# Mutating a nanobody against a YokE-like PH domain protein

The target is a YokE-like PH domain-containing protein from Chloroflexota.

Target sequence: MGDYNRSTKEISFEQITPDVMQSINQYIEKYNLGDILKDVSQCIISTSEKIKKGLFGGAGPKLLVQTAILTNRWLILADRVDQNAIYIRTMQLSDITVEDYEKSSFYKMIPDTGLNISGMVTDASENGTFFLPLGKDAAGDKFKEAVIRLVQEAKK

Starting nanobody, numbered sequentially along the chain: QVQLQESGGGLVQAGGSLRLSCAASEHNFSRLVMGWFRQAPGKEREFVAAIGAVDGITYYADSVKGRFTISRDNAKRTQYLQMSSLKPEDTAVYYCAAVKYSSDGETPDELFYWGQGTQVTVSS

Computed backbone of the complex, before any changes:
């Protein structure tokens, strides 16, 4: 999107920082989610840095640093908004649908890169659909493709 | 939940003009990015025009540049599409669209909304 500079890099599970992992584990315990971190397929960090007021007139975060964990059954997001507290979302892959944002109708209105995600999530947005920003780079593309594939596999 | 209500559609002669309105049920209307799409029978929904938040930038599909003007009145919580020099190929259902960041919450999301559509028919 024109308002943000976005980048994604792949990391190993062990490279997730202790404070992020602690927040994830506290969330798992609070909501009694069980062993959702089993069979990790891919982990990433995506950074979105606002570069102009642009289309949203200055709305949205100045800095979003998102850690994502993709397993065979779950997608876990840990969002650090403007260097503040970490916010956790979890979703079972069998409970969601995903669309490459660049193939969506809204891409022509608001160009950007990432995934539209719809369905049951533990802290769903107002309309049950949200945009997961990803860098237009090798790691972002790889993660996008992996989420699409594993969501399709989870529904078989 | 933002609700979008289009009005102003109808039948018009080629070369004529029509103004579409879209009212939004959003108290923070000025923070919405607003736009219009259209869909003719048997065709994919296509982008027409968009206007950024507050008094933001406008932009248009090539097929309507110079003929259509998008605007907004933040006090009335309404956006407008002024259509001029209408052609039969402009015949379509026109949909209001909006995008906002979620309300002041812990996780800011981009949220997407559609109206129900209004028919525009351009006859020769």
């Amino acid at each position: 999107m024109g308002d943000y500079n976005r980048s994604t890099k792949e990391i190993s599970f062990e490279q997730i920082t202790p404070d992020v992992m602690q927040s994830i584990n506290q969330y798992i315990e609070k909501y009694n989610l069980g062993d959702i971190l089993k069979d990790v397929s891919q982990c990433i960090i995506s950074t979105s840095e606002k570069i102009k007021k642009g289309l949203f007139g200055g709305a949205g975060p100045k800095l979003l640093v998102q850690t994502a964990i993709l397993t065979n059954r779950w997608l876990i997001l840990a969002d650090r908004v403007d260097q503040n507290a970490i916010y956790i979302r979890t979703m079972q892959l069998s409970d969601i649908t995903v669309e490459d944002y660049e193939k969506s109708s809204f891409y022509k209105m608001i160009p950007d890169t990432g995934l539209n995600i719809s369905g049951m999530v533990t802290d769903a947005s107002e309309n049950g659909t949200f945009f997961l920003p990803l860098g237009k780079d090798a790691a972002g593309d790889k993660f996008k493709e992996a989420v699409i594939r594993l969501v399709q596999e989870a529904k078989k | 939940q933002v609700q979008l209500q289009e009005s102003g559609g109808g039948l018009v002669q080629a070369g004529g003009s029509l103004r579409l309105s879209c009212a939004a049920s959003e108290h923070n209307f000025s923070r919405l990015v607003m736009g219009w799409f259209r869909q003719a029978p048997g065709k994919e929904r296509e982008f027409v025009a968009a206007i950024g938040a507050v008094d933001g930038i406008t932009y248009y599909a090539d097929s309507v540049k110079g003929r259509f003007t998008i605007s907004r009145d933040n006090a009335k919580r309404t956006q407008y599409l002024q259509m001029s020099s209408l052609k039969p190929e402009d015949t379509a259902v026109y949909y209001c669209a909006a995008v906002k960041y979620s309300s002041d919450g812990e996780t800011p999301d981009e949220l997407f909304y559609w109206g129900q559509g209004t028919q525009v028919t351009v006859s020769s």

All structures and outcomes here are computed predictions, not measurements.

## 1. Arg31Val, Tyr59Val and Val99Phe

With Arg31Val, Tyr59Val and Val99Phe, the predicted interaction suffers greatly relative to the starting nanobody, the first baseline. In CDR2, Tyr59 packs against target Leu55 and Met109 and hydrogen bonds to the Met109 backbone. Valine, short and without a hydroxyl, only grazes Leu55. In CDR3, Phe99 keeps target Phe56 and Ile110 but loses Phe106, while CDR1 position 31 gives up only marginal contacts. The blame cannot be divided among the mutations.

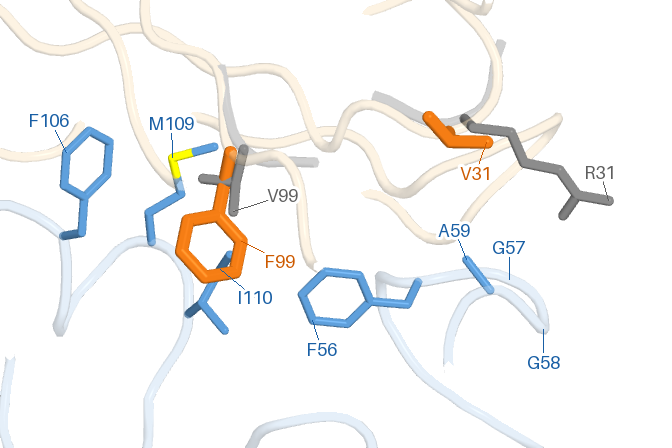
Val99Phe and Arg31Val near target Phe56, Phe106 and Ile110, with old side chains gray, new ones orange and target residues blue. Only one of the repeated predictions is pictured each time, with dashes for its possible hydrogen bonds; a bond that most other predictions lack is treated as absent in the text.

## 2. Gly52Leu and Asp109Leu

Against the baseline, Gly52Leu with Asp109Leu is predicted to make a much poorer binder. Leu52 in CDR2 firms up a faint contact with target Leu55. In CDR3, Leu109 still packs on target Phe130 but cannot replace the aspartate's salt bridge to target Arg89. Losing that charge pair is a plausible cause.

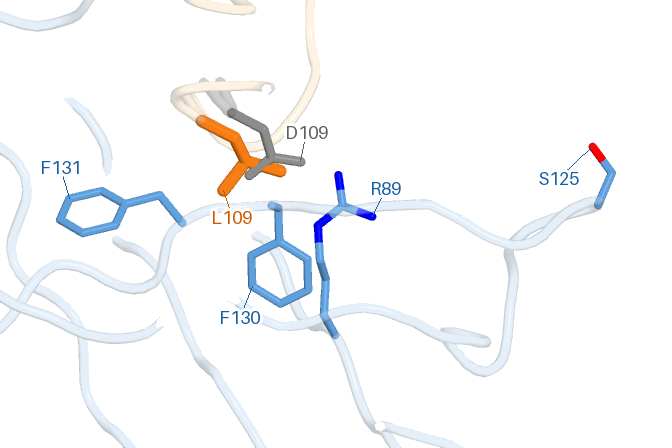
Asp109Leu with target Arg89, Ser125 and Phe130.

## 3. Ala53Trp

When Ala53Trp is introduced, predicted binding is greatly weakened. Ala53 in CDR2 rests on target Phe56 and makes a backbone-to-backbone hydrogen bond with target Leu55. The tryptophan variant cannot be placed reliably on the target, which suggests that such a close approach leaves no room for an indole ring.

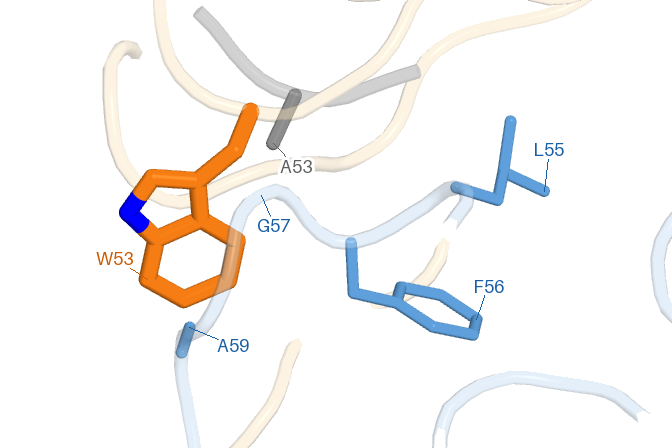
Ala53Trp with target Leu55, Phe56 and Gly57.

## 4. Arg31Lys, Gly35Ile and Tyr113Thr

The combination of Arg31Lys, Gly35Ile and Tyr113Thr falls far short of the baseline in the prediction. Ile35 in CDR1 adds packing on target Phe106 and Met109, but the nanobody shifts and its Tyr59 loses the hydrogen bond to target Met109. Lys31 finds no stable partner, and Thr113 in CDR3 drops the tyrosine's hydrogen bond to target Glu126. The added bulk at 35 may push the surfaces out of register.

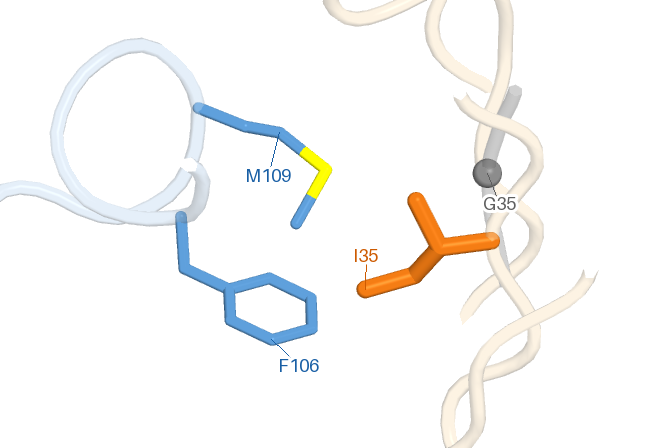
Gly35Ile with target Phe106 and Met109.

## 5. Val99Tyr, Glu106Ile and Glu110Ile

For Val99Tyr, Glu106Ile and Glu110Ile, all in CDR3, the predicted verdict is much worse. Tyr99 keeps the valine's partners, and Ile106 lies on target Tyr87 as the glutamate does. Ile110 retains target Phe131 but loses packing on target Phe56 and a salt bridge to target Arg6. Both designs with an aromatic residue at 99 fare badly, though neither isolates it.

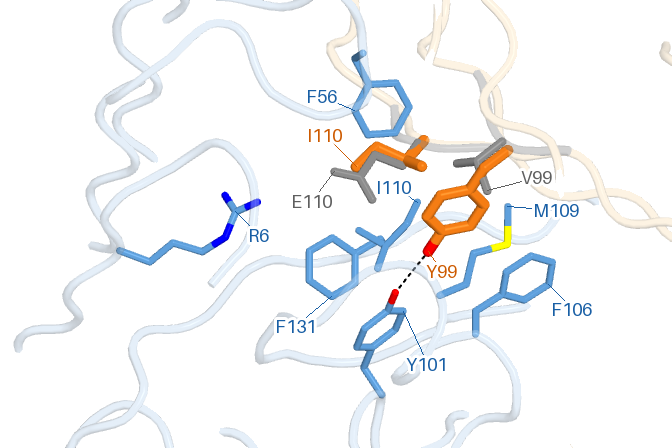
Val99Tyr and Glu110Ile with target Arg6, Phe56, Phe106 and Phe131.

## 6. Val33Leu, Ala98Thr and Thr107Leu

After Val33Leu, Ala98Thr and Thr107Leu, the nanobody is expected to hold the target far more loosely than the baseline does. Originally, Val33 in CDR1 fits against target Leu55, Phe56 and Ile110, while in CDR3 Ala98 brushes target Phe106 and Thr107 lies on target Arg89. Every replacement is larger, so crowding is possible, but no dependable binding arrangement emerges to show where.

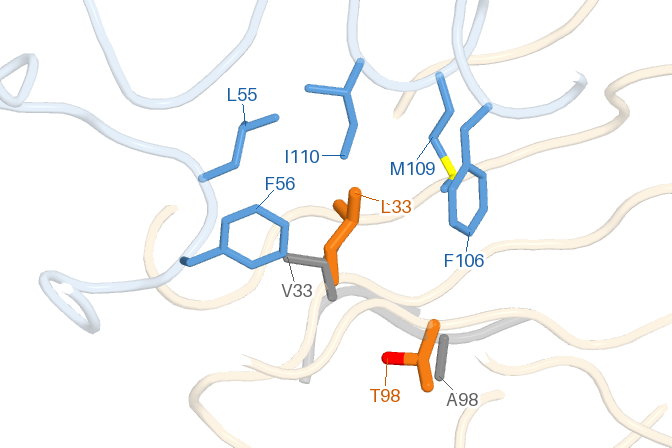
Val33Leu and Ala98Thr with target Leu55, Phe56, Phe106 and Ile110.

## 7. Val33Tyr

The modelled interaction between the target and the Val33Tyr variant suffers severely. Again the position of the nanobody is uncertain, and here a single mutation is responsible. The hydrophobic patch of target Leu55, Phe56 and Ile110 seems to need a compact side chain, which also fits the Val33Leu design.

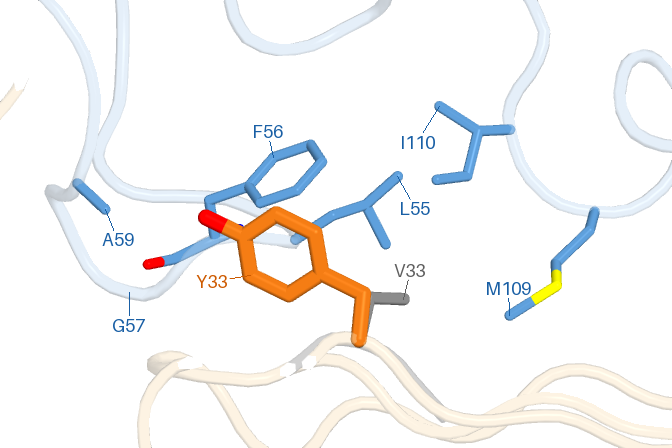
Val33Tyr, laid onto the earlier design's pose, with target Leu55, Phe56 and Ile110.

## 8. Gly35Ser, Asp109Tyr and Phe112Ile

Gly35Ser, Asp109Tyr and Phe112Ile are predicted to leave the nanobody a much poorer binder than the baseline. Tyr109 hydrogen bonds to target Asp79 but gives up the salt bridge to target Arg89. In CDR3, Ile112 keeps target Phe106, loses target Tyr101 and Phe131, and moves its backbone hydrogen bond from target Asn127 to Thr129. Ser35 makes only light contact, yet, as in design 4, binder Tyr59 loses its hydrogen bond.

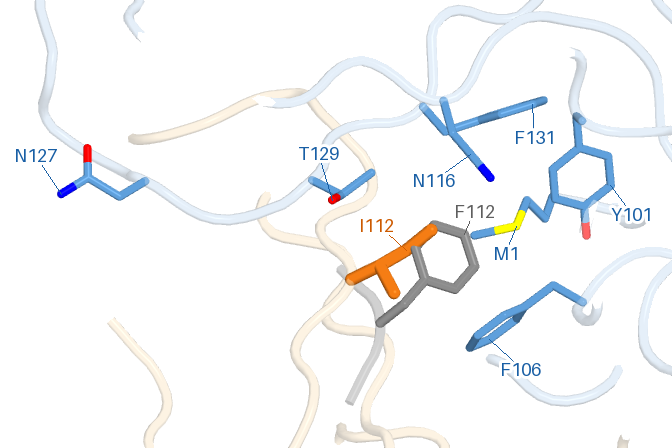
Phe112Ile with target Tyr101, Phe106, Asn127, Thr129 and Phe131.

## 9. Glu106Pro and Pro108Ala

When Glu106Pro and Pro108Ala are introduced, predicted binding improves. Both CDR3 positions keep their partners: 106 lies on target Tyr87, and 108 on target Pro61 and Val81. Binder Thr107 now also reaches Tyr87, while binder Asp109 comes near the like-charged target Asp79. These small changes do not clearly explain the gain. Proline restricts the backbone, so relocating it may favor a better loop shape. This design becomes the baseline.

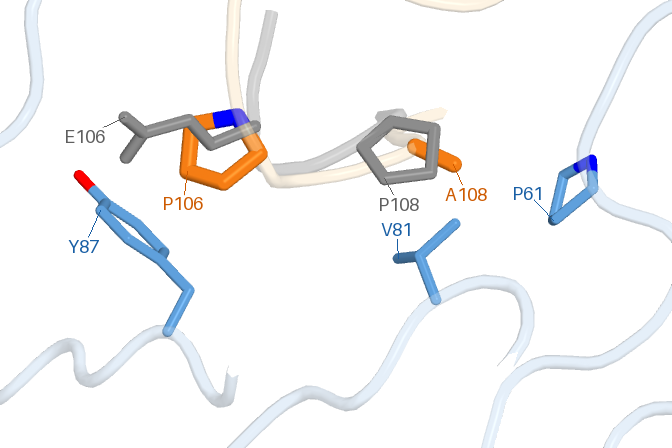
Pro108Ala and Glu106Pro with target Pro61, Val81 and Tyr87.

## 10. Ala108Ser, Glu110Arg and Tyr113Trp

The set Ala108Ser, Glu110Arg and Tyr113Trp outperforms the new baseline in the prediction. Position 110 lies between opposite target charges: glutamate pairs with Arg6 but sits near Asp112, and arginine reverses this arrangement. Arg110 also packs on target Phe56 and Phe131 and hydrogen bonds backbone to backbone with Phe131.

Trp113 turns a glancing contact into packing on target Gly128 and a hydrogen bond to the target Asn127 backbone. Ser108 keeps target Pro61 but loses Val81. Elsewhere, binder Lys100 forms a salt bridge with target Glu126, and binder Phe112 leaves target Tyr101 and Phe131. No mutation can take sole credit, and all three carry forward.

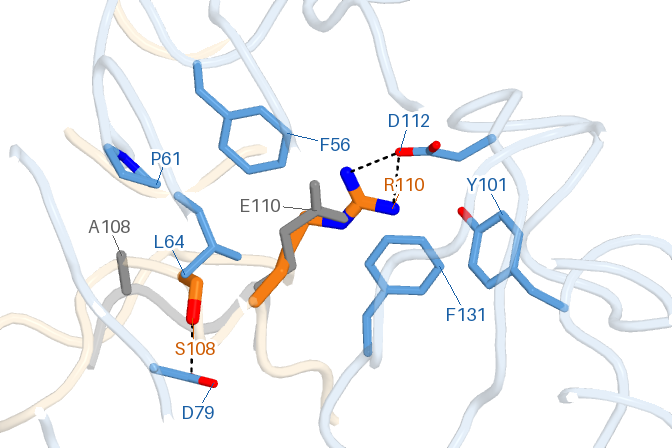
Glu110Arg and Ala108Ser with target Phe56, Pro61, Asp112 and Phe131.

## 11. Phe112Ala

For Phe112Ala, the predicted verdict is better. In the baseline, the phenylalanine packs on target Phe106, Asn116 and Thr129. Alanine keeps only the Phe106 packing and the backbone hydrogen bond to Thr129. The lost contacts do not explain an improvement, but a smaller side chain may let the backbone settle with less strain. Ala112 joins the baseline.

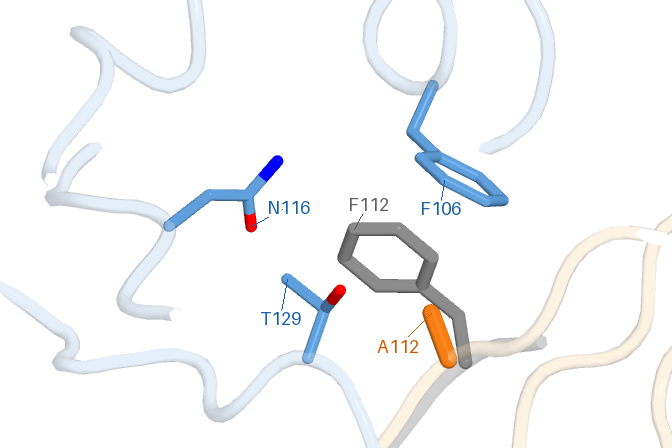
Phe112Ala with target Phe106, Asn116 and Thr129.

## 12. Tyr101His, Asp104Glu and Ala112Phe

After Tyr101His, Asp104Glu and Ala112Phe, the modelled hold on the target is far looser than the baseline's. In CDR3, Tyr101 spreads across target Phe56, Ala59, Gly60 and Pro61, whereas the smaller histidine reaches only Phe56 and Gly60. Glu104 no longer approaches the like-charged target Glu126, but Phe112 reverses the previous gain and lacks the backbone bond to target Thr129. Binder Tyr59 also loses its contacts.

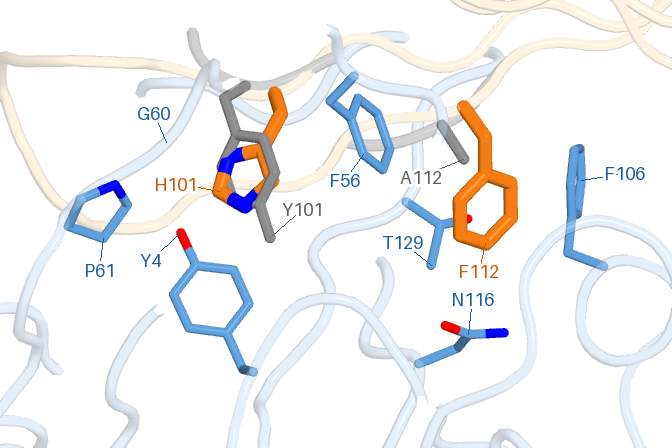
Tyr101His and Ala112Phe with target Phe56, Gly60, Pro61, Phe106 and Thr129.

## 13. Tyr59Met, Tyr101Met and Arg110Trp

With Tyr59Met, Tyr101Met and Arg110Trp, the predicted interaction suffers greatly. Met59 keeps only target Leu55, and Met101 loses target Gly60 and Pro61. Trp110 packs on target Phe56, Tyr101 and Ile110 but forfeits the salt bridge to target Asp112 and the hydrogen bonds to target Tyr101 and Phe131. The nanobody shifts, and hydrophobic packing appears to be a poor substitute for these directional bonds.

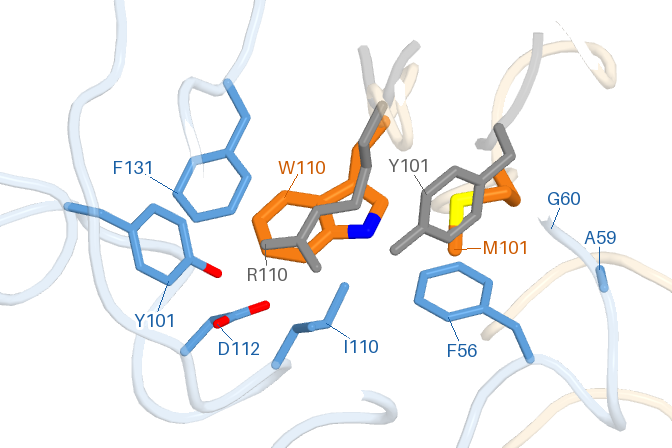
Arg110Trp and Tyr101Met with target Phe56, Ala59, Asp112 and Phe131.

## 14. Gly52Val, Ala53Val and Tyr101Ile

Against the baseline, Gly52Val, Ala53Val and Tyr101Ile are predicted to make a poorer binder. Val52 gains packing on target Leu55, but Val53 loses both the backbone bond to Leu55 and the contact with target Phe56. Binder Tyr59 loses its hydrogen bond, and Ile101 falls short of target Pro61. As with Ala53Trp, the CDR2 loop seems to tolerate added bulk poorly.

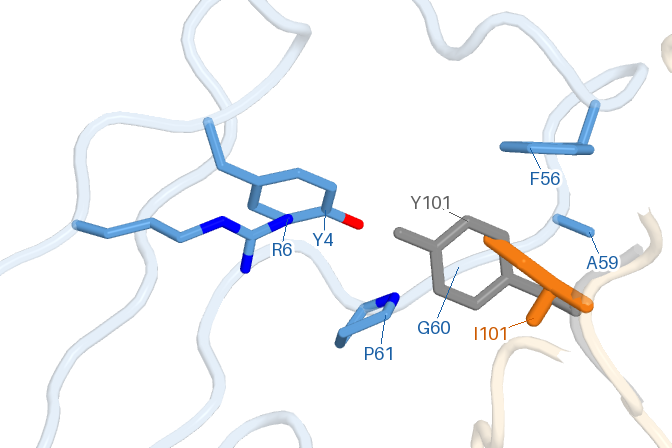
Tyr101Ile with target Phe56, Ala59, Gly60 and Pro61.

## 15. Tyr101Arg

When Tyr101Arg is introduced alone, predicted binding is greatly weakened. The arginine keeps target Phe56 but leaves Ala59, Gly60 and Pro61. It instead packs on target Tyr4 and forms a salt bridge with Asp3, close to the positive Arg6. Every replacement tried at binder position 101 loses target Pro61, suggesting that a broad, flat ring best covers this glycine-rich loop.

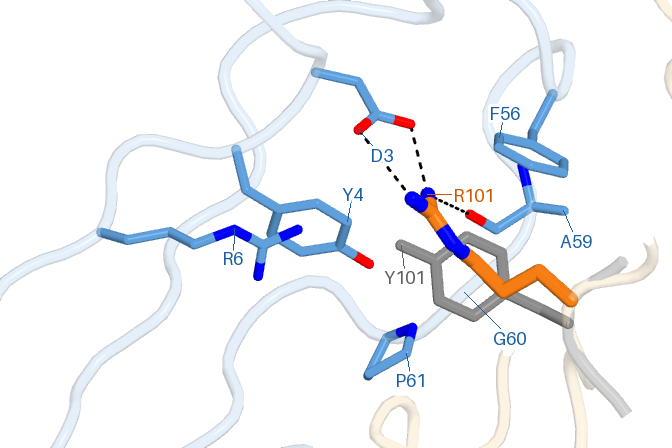
Tyr101Arg with target Asp3, Tyr4, Arg6, Phe56 and Pro61.

## 16. Tyr59Arg

The Tyr59Arg variant roughly matches the baseline in the prediction. Arginine gives up packing on target Leu55 and Met109 but hydrogen bonds to the backbone of target Lys108 and Met109. Valine and methionine cannot do this with their side chains, so a long hydrogen-bond donor may be what matters here. The baseline keeps Tyr59.

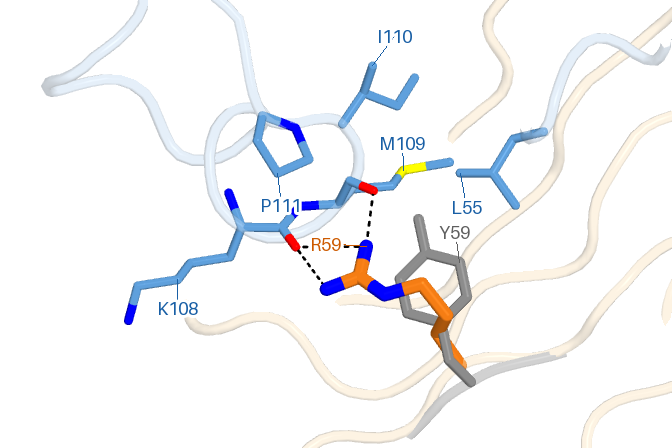
Tyr59Arg with target Leu55, Lys108 and Met109.

## 17. Ala112Leu

For Ala112Leu, the predicted verdict is worse. Leucine keeps the alanine's contacts and adds packing on target Thr129. However, binder Trp113 loses its packing on target Asn127, and binder Trp114 leaves target Ser105. Bulk at 112 may unseat its neighbors, consistent with the benefit of Phe112Ala.

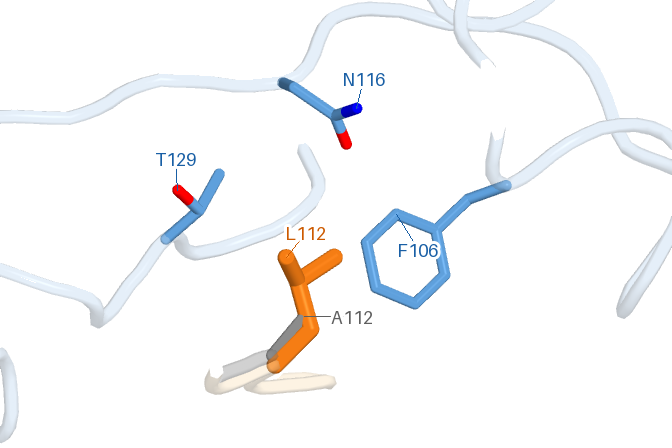
Ala112Leu with target Phe106, Asn116 and Thr129.

## 18. Leu111Tyr, Ala112Phe and Trp113Tyr

After Leu111Tyr, Ala112Phe and Trp113Tyr, the nanobody is expected to hold the target much more loosely than the baseline does. Phe112 gains packing on target Tyr101, Thr129 and Phe131. On either side, Tyr111 keeps target Phe130 but loses Glu126, and Tyr113 loses the tryptophan's hold on target Asn127 and Gly128. The ring's extra contacts do not appear to compensate.

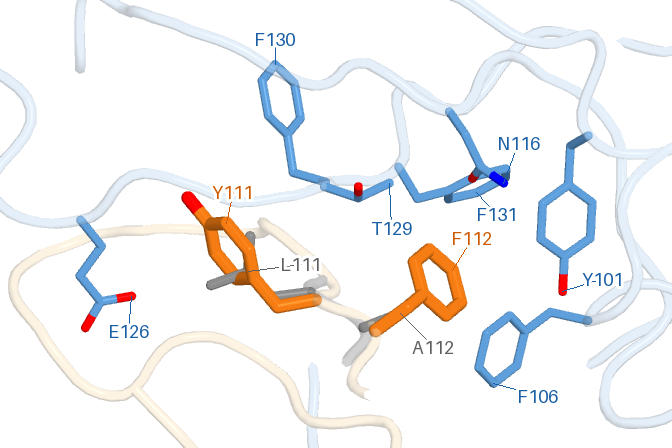
Ala112Phe and Leu111Tyr with target Phe106, Glu126, Thr129, Phe130 and Phe131.

## The best design

Design 11 is the best overall, with a confidently modelled interface and far better predicted binding than the start. It carries Glu106Pro, Pro108Ser, Glu110Arg, Phe112Ala and Tyr113Trp, all in CDR3.

Final sequence: QVQLQESGGGLVQAGGSLRLSCAASEHNFSRLVMGWFRQAPGKEREFVAAIGAVDGITYYADSVKGRFTISRDNAKRTQYLQMSSLKPEDTAVYYCAAVKYSSDGPTSDRLAWWGQGTQVTVSS

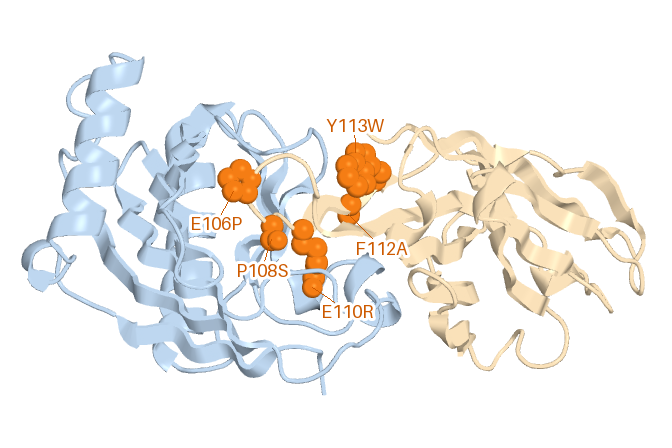
The final complex, with the target pale blue, the binder pale orange and side chains that differ from the start as orange spheres.

## What this target wants from a binder

The predictions favor a close hydrophobic fit over target Leu55, Phe56, Phe106, Met109 and Ile110. Compact binder residues Val33, Ala53 and Val99 supply it, while framework Phe37, Phe47 and Trp114 rest against the target helix. Binder position 101 favors tyrosine across the target's glycine-rich loop, and position 59 accepts tyrosine or arginine, both of which bond to the target backbone.

Farther along CDR3, the favored design pairs Asp109 with target Arg89 and Arg110 with target Asp112. Arg110 and a small Ala112 bond to the backbone of the target strand from Thr129 to Phe131, with Trp113 on the adjoining loop. Pro106 and Ser108 accompany the gains, though neither is tested alone.

The predictions argue against enlarging binder positions 33, 53 and 112 or replacing Tyr101. Less certainly, they disfavor bulk at 35, 52 and 99, and hydrophobic replacements for the charges at 109 and 110.